User: The target is a response regulator from Rhizobiaceae: MNLPPEGGGPLSNLSALILEDAFLIAYEAEQALLELGANSVVIFQDLVEAVEAINRSDRFDLAVLDLSLSDGNSIEFAKTIKARGIPFVFTSGYAKPEEVATEFPDVPYLEKPYHFDRLKQVIQDLLKNR
The starting design is a 65-residue minibinder: MKKELISYDEYKKLSPEEREELALEYADRGLEEYEENPDGSYGGYTLEEFEELIARVIKRILNAN

Co-folded model of the target and the binder:
């Protein structure tokens, strides 16, 4: 009985994007997604680099987006992600702004500090509902 | 500081061990920021919340051995 499962876990064969400028938070989020079996996880600490990657048509199958970054907020980027049909969640140190509630009513919103087990649960639910 | 950010292309090339080392380096840098600005936050976390995050990172690294 030596059949190691290839592509185990709910994120098997999926590429994930994390947009978070606080590296330690991003690193733990990366570990959580890898524990779910993600094929690759890419961290962007810089909104400009994330935008450039999407414009190059780099393929991402899900995203974790910090709402507030040192170089701006991720709302316009989130609109691009949504238009591309990429499922995503917001993370933020603040209660959900009215703008986010209005423009992204179906997107999960995870307030900091969040436990990374909670992030994993939210991502699994997000992908089940796709 | 701008040079503390790691680019997309650079991070992709790091081994898991190099990423662990980077995480520990950023844990130290984050604590230094709180010493300089006690009312500040790291990614929206209070100092206590950040210390709990560090403890989880260290535990994960130790368990991976």
């Amino acid at each position: 009985m030596n059949l190691p499962p290839e592509g185990g876990g709910p994120l098997s064969n999926l590429s994930a994007l994390i947009l978070e400028d606080a590296f330690l938070i991003a690193y733990e989020a990366e570990q959580a997604l890898l524990e779910l079996g993600a094929n690759s996880v890419v961290i962007f600490q810089d909104l400009v680099e994330a935008v450039e990657a999407i414009n190059r048509s780099d393929r991402f199958d899900l995203a974790v987006l910090d709402l507030s970054l040192s170089d701006g907020n991720s709302i316009e980027f989130a609109k691009t992600i949504k238009a591309r049909g990429i499922p995503f969640v917001f993370t933020s140190g603040y209660a959900k702004p009215e703008e986010v509630a209005t423009e992204f009513p179906d997107v999960p919103y995870l307030e900091k500090p969040y436990h990374f087990d909670r992030l994993k649960q939210v991502i699994q639910d997000l992908l089940k509902n796709r | 500081m701008k040079k503390e950010l790691i680019s997309y292309d650079e991070y992709k090339k790091l081994s898991p061990e190099e990423r662990e080392e980077l995480a520990l380096e950023y844990a130290d840098r984050g604590l230094e920021e709180y010493e300089e600005n006690p009312d500040g936050s790291y990614g929206g976390y209070t100092l206590e919340e950040f210390e709990e995050l560090i403890a989880r990172v260290i535990k994960r690294i130790l368990n991976a051995n």
Where do they meet?

Expert: The binder's second and third helices, and the loop between them, surround a target helix bearing Phe23, Leu24, Ile25 and Tyr27, with acidic Glu28 and Glu30 alongside. The binder also reaches the target's loop at Lys112 and Pro113, while its N-terminal region lies near target Ile43 and Gln45. All structures and outcomes here are computed predictions, not experimental measurements.

User: What does G30A do in the binder's second helix?

Expert: Gly30 has no stable contact with the target. The variant ranks about the same, so the starting design remains the running best. The added methyl meets target Leu24, but the pose shifts and binder Tyr8 loses contacts, possibly cancelling any benefit.

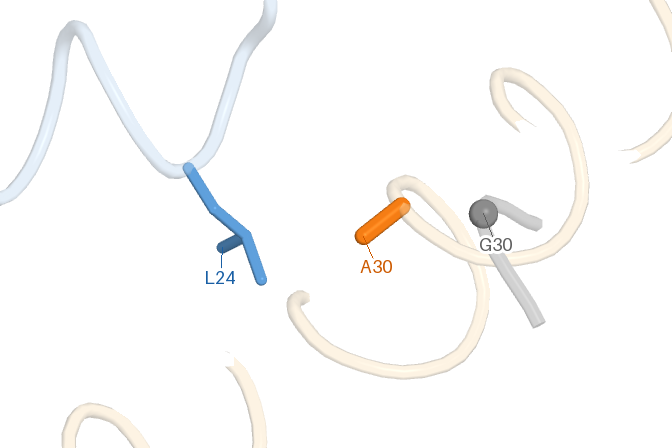
G30A beside target Leu24, with the old side chain gray, the new one orange and target residues blue. These views use one predicted model apiece and draw its polar contacts as dashes; some don't hold up in repeat predictions, and the text doesn't count them.

User: And F50D, in the third helix?

Expert: Binder Phe50 rests against target Leu24. Aspartate ranks far lower and is dropped. No reliable pose emerges, but a charge is probably a poor replacement for a ring covering a hydrophobic side chain.

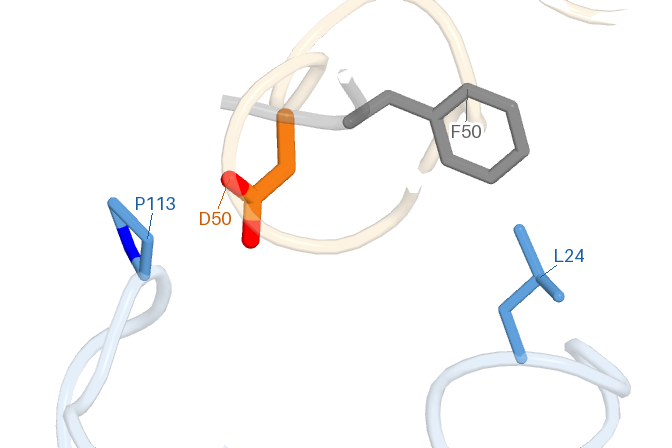
F50D with target Leu24 and Pro113.

User: How about A23I, in the second helix?

Expert: Binder Ala23 touches target Tyr27. This step ranks lower and is not kept. Isoleucine also reaches target Phe23 and Leu24, while binder Tyr8 loses hydrogen bonds, so the extra bulk may disturb the fit elsewhere.

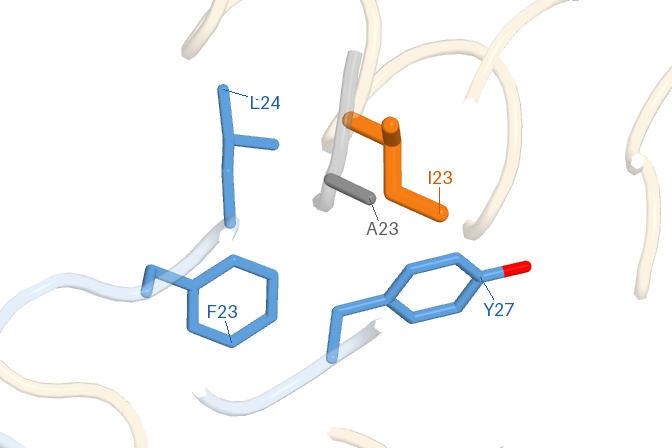
A23I with target Phe23, Leu24 and Tyr27.

User: What happens with L5V/R56A?

Expert: Leu5, in the binder's N-terminal loop, lies against target Gln45; Arg56, in its third helix, grazes target Glu28 and Phe116. The pair ranks level with the running best, which stays. Valine only brushes Gln45 and alanine Glu28, suggesting that neither original side chain contributes much in this pose.

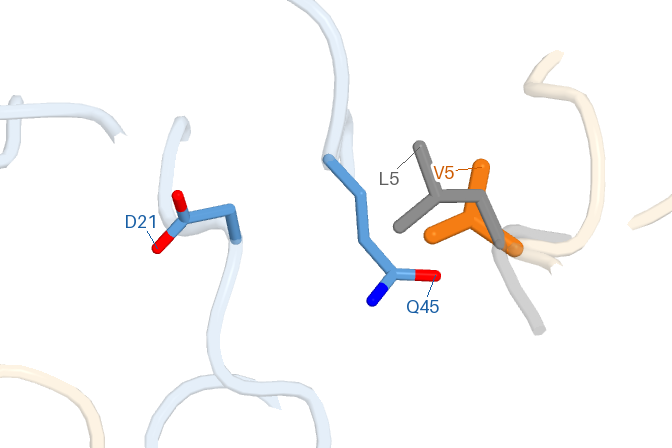
L5V with target Asp21 and Gln45.

User: What about E49P?

Expert: Glu49, in the binder's third helix, contacts target Pro113. The substitution ranks far lower and is discarded. The complex cannot be modelled with confidence; proline, lacking a backbone amide hydrogen, may distort the helix.

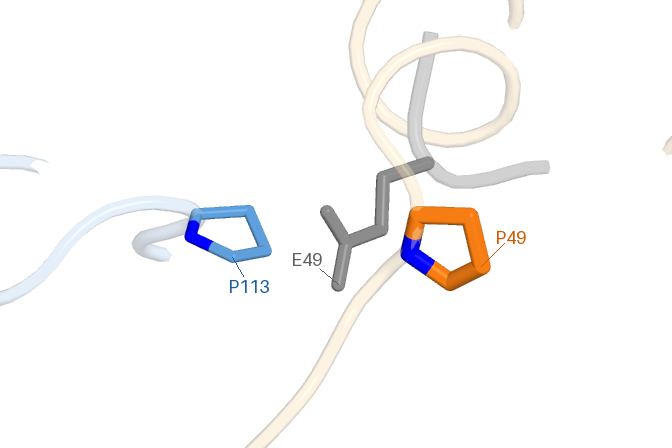
E49P with target Pro113.

User: And Y11F, in the first helix?

Expert: Binder Tyr11 sits against target Phe23, Glu30 and Ile43, hydrogen bonding to Glu30. Phenylalanine ranks lower, so tyrosine stays. In a shifted pose, the ring meets target Phe23 and Tyr27. Losing the hydroxyl's bond to Glu30 is the likely cost.

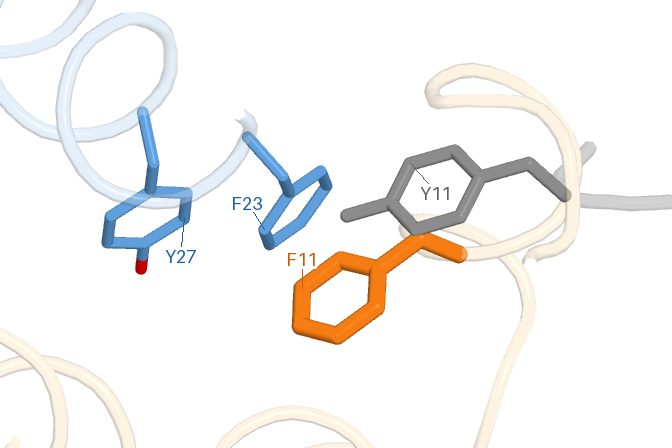
Y11F with target Phe23 and Tyr27, the old binder overlaid on the new pose.

User: How does E20L/A23I fare?

Expert: Both are in the binder's second helix, where Glu20 skims target Tyr27 and Ala23 rests on it. The pair ranks lower and is set aside. The pose moves, Leu20 finds no lasting partner, and Ile23 contacts target Phe23 and Leu24. Since A23I alone also ranks lower, it may account for the decline.

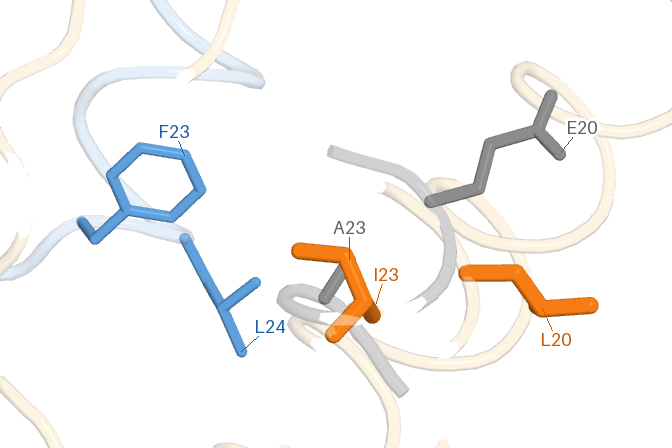
E20L/A23I with target Phe23 and Leu24, the old binder overlaid on the new pose.

User: What does V57W do?

Expert: Val57, in the binder's third helix, nestles among target Leu24, Tyr27 and Glu28. With tryptophan the design ranks far lower, so valine remains. There is no trustworthy pose to inspect, but the indole is probably too large for this space.

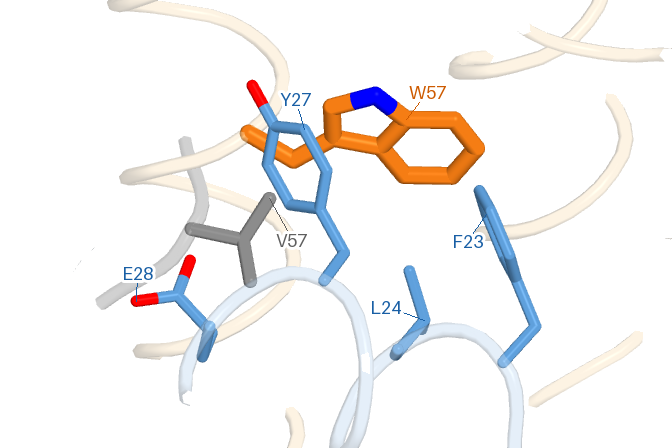
V57W with target Phe23, Leu24, Tyr27 and Glu28.

User: And R56A by itself?

Expert: Binder Arg56 has only glancing contact with target Glu28 and Phe116. The ranking is essentially unchanged, and arginine stays. Alanine makes no consistent contact, which suggests this position matters little in the current pose.

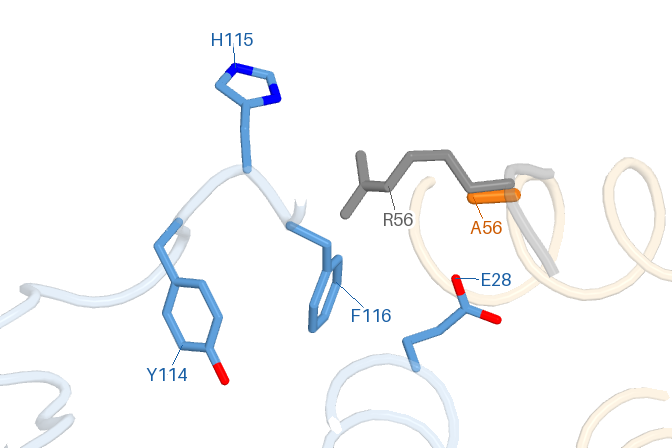
R56A with target Glu28, Tyr114, His115 and Phe116.

User: What comes of G43P/I54L?

Expert: Gly43, in the binder's central loop, hydrogen bonds through its backbone to target Lys112; Ile54, in the third helix, just reaches target Leu24. The pair ranks higher and becomes the running best. The pose shifts, with Pro43 against target Gly93 and Tyr94, and Leu54 against Leu24. Proline may stiffen the loop and leucine may fit more snugly, but their effects cannot be separated.

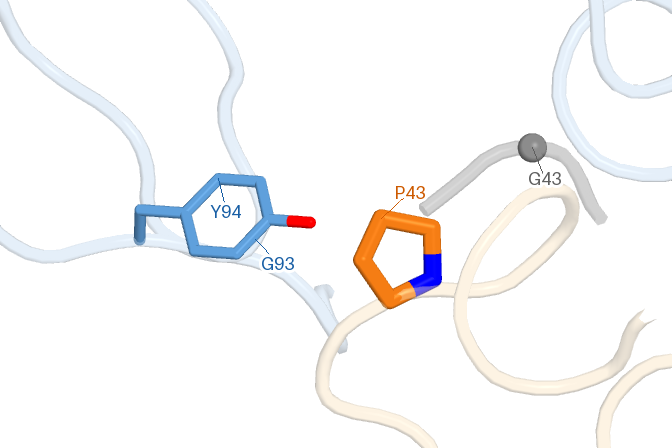
G43P with target Gly93 and Tyr94, the old binder overlaid on the new pose.

User: What about S41L, in that same loop?

Expert: Binder Ser41 lightly touches target Ala22. Leucine ranks higher and is carried forward. It lies against target Asp21 and Ala22, and a pose shift returns binder Tyr8 to target Val42 and Phe44. Covering more surface at the start of the target helix probably helps.

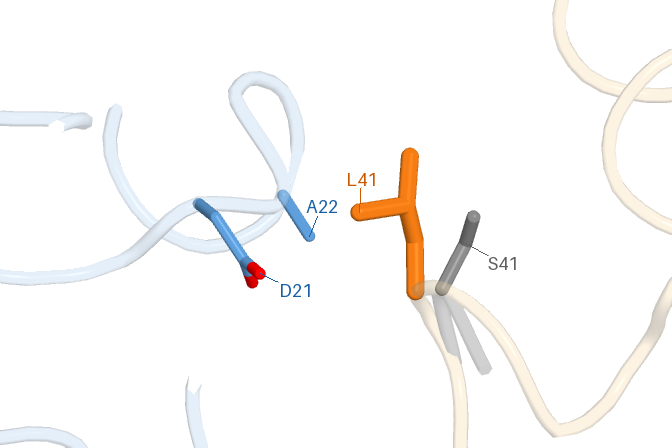
S41L with target Asp21 and Ala22.

User: And L41F?

Expert: Binder Leu41 covers target Asp21 and Ala22. This variant ranks lower, so leucine is retained. Phenylalanine touches the same residues, leaving the result unexplained by contacts; its flat ring may simply fit less well.

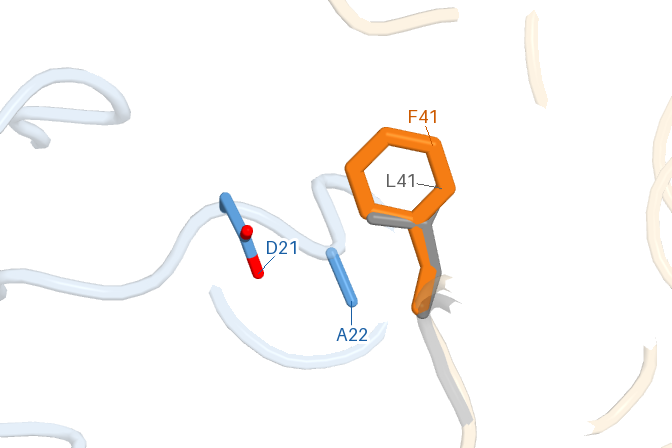
L41F with target Asp21 and Ala22.

User: How does P43Y/R60N compare?

Expert: Binder Pro43 rests on target Gly93 and Tyr94. Arg60, in the binder's third helix, forms salt bridges with target Glu28 and Glu35 and contacts Gln31. The pair ranks far lower and is dropped. In an altered pose, Tyr43 turns to target Asp21 and Ala22, while Asn60 merely grazes Gln31 and Phe116. Losing the proline, the salt bridges or both could be responsible.

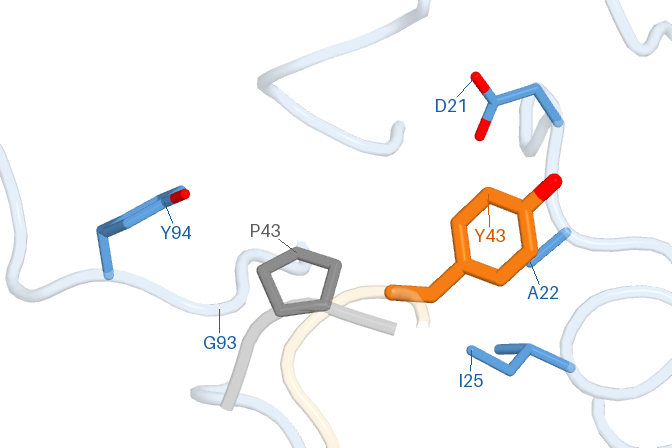
P43Y with target Asp21, Ala22, Ile25, Gly93 and Tyr94.

User: What does A27N do in the second helix?

Expert: Binder Ala27 makes marginal contact with target Leu24. The step ranks lower and is not adopted. The binder shifts, and asparagine has no steady target partner. A larger, polar group may be unwelcome beside this hydrophobic patch.

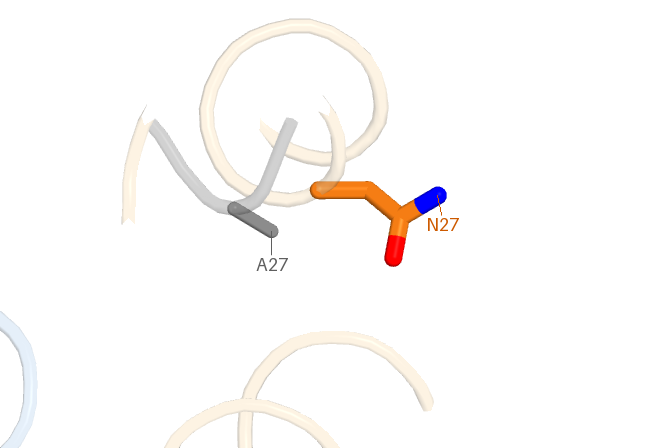
A27N, the old binder overlaid on the new pose, with no target residue near enough to draw.

User: And Y11R?

Expert: Binder Tyr11 now touches target Phe23, Val42 and Ile43 and hydrogen bonds to Glu30. Arginine ranks higher, giving a new running best. It forms a salt bridge with Glu30, and as the pose shifts, binder Leu5 gains target Phe23, Tyr27 and Ile43. Taken with Y11F, this suggests that a polar partner for Glu30 matters more here than an aromatic ring.

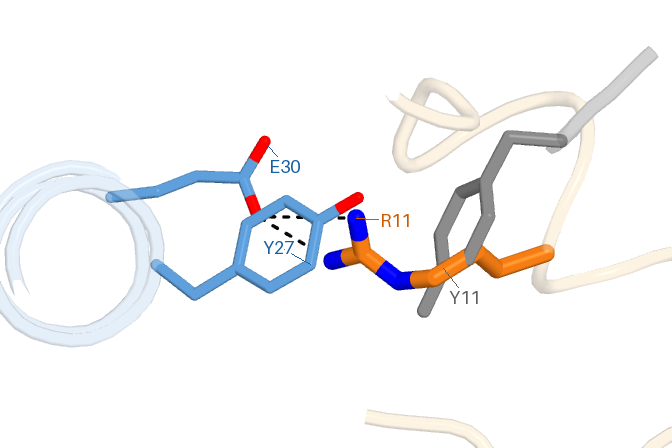
Y11R with target Tyr27 and Glu30, the old binder overlaid on the new pose.

User: What happens with D9E/R60Y?

Expert: Asp9, in the binder's first helix, has no regular target contact; binder Arg60 pairs with target Glu28 and touches Gln31. The result ranks about even, and neither substitution is kept. Glu9 remains unengaged, while Tyr60 contacts target Tyr27 and Gln31 and hydrogen bonds to Glu30, perhaps offsetting the lost salt bridge.

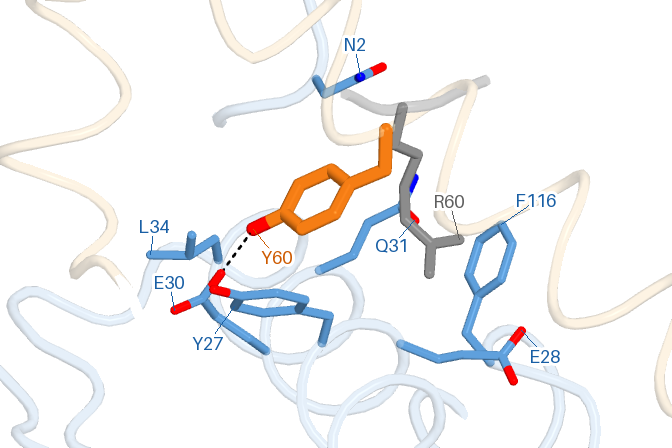
R60Y with nearby target residues, including Tyr27, Glu28, Glu30 and Gln31.

User: How about D39L/P43K?

Expert: In the binder's central loop, Asp39 brushes target Tyr94, and Pro43 sits on Gly93 and Tyr94. Together the substitutions rank far lower and are discarded. Leu39 holds no target contact, and Lys43 retains only Tyr94. Both pairs that remove Pro43 fall sharply, hinting that it shapes the loop, though neither isolates it.

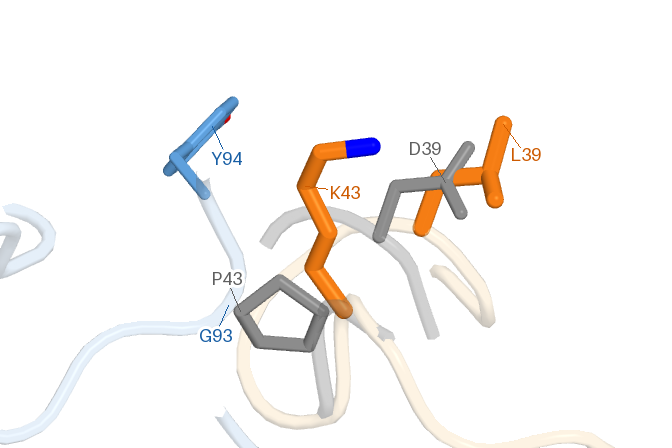
D39L/P43K with target Gly93 and Tyr94.

User: And L5I?

Expert: Binder Leu5 lies among target Phe23, Tyr27, Ile43 and Gln45. Isoleucine ranks much the same, so leucine stays. The partners are unchanged, suggesting that either hydrophobic shape fits.

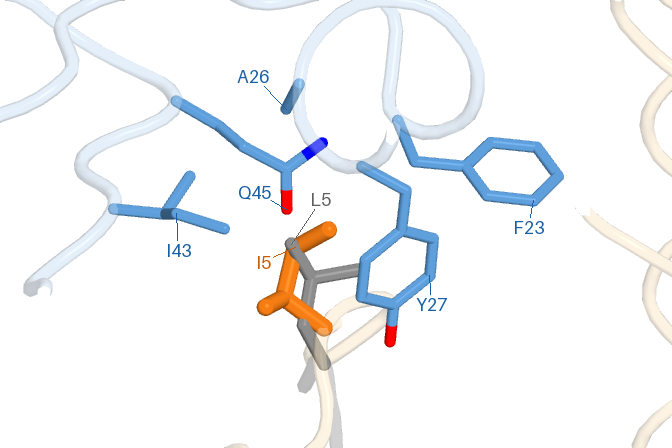
L5I with target Phe23, Ala26, Tyr27, Ile43 and Gln45.

User: Which design is best overall?

Expert: The one carrying Y11R/S41L/G43P/I54L, which ranks far higher than the start and has a confidently predicted interface: MKKELISYDERKKLSPEEREELALEYADRGLEEYEENPDGLYPGYTLEEFEELLARVIKRILNAN

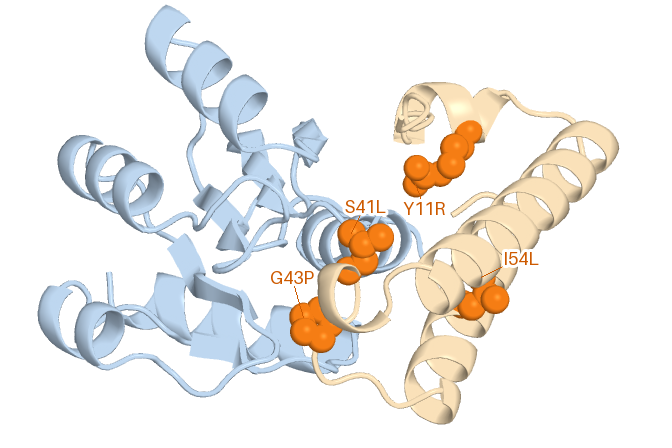
The final complex, with the target pale blue, the binder pale orange and side chains that differ from the start as orange spheres.

User: So what does this target want from a binder?

Expert: The predictions favor closely fitted hydrophobic side chains around target Leu24, supplied by binder Tyr42, Phe50, Leu53, Leu54 and Val57. Binder Leu5 and Tyr26 cover target Phe23 and Tyr27, while binder Tyr45 spans target Ile25, Lys112 and Pro113.

In the binder's central loop, they favor leucine at 41 over serine or phenylalanine, and apparently proline at 43, although that evidence comes only from paired substitutions. For target Glu30, they favor arginine at binder position 11, with tyrosine next. Binder Arg56 and Arg60 both pair with target Glu28 in the final model, but seem less essential: alanine is tolerated at 56 in the starting design, and tyrosine at 60 alongside D9E.

On the binder, the predictions argue against aspartate at 50, proline at 49, tryptophan at 57, isoleucine at 23, asparagine at 27 and phenylalanine at 11. Extra contacts alone do not ensure a higher rank; the favored side chains appear to match both the available space and the local chemistry.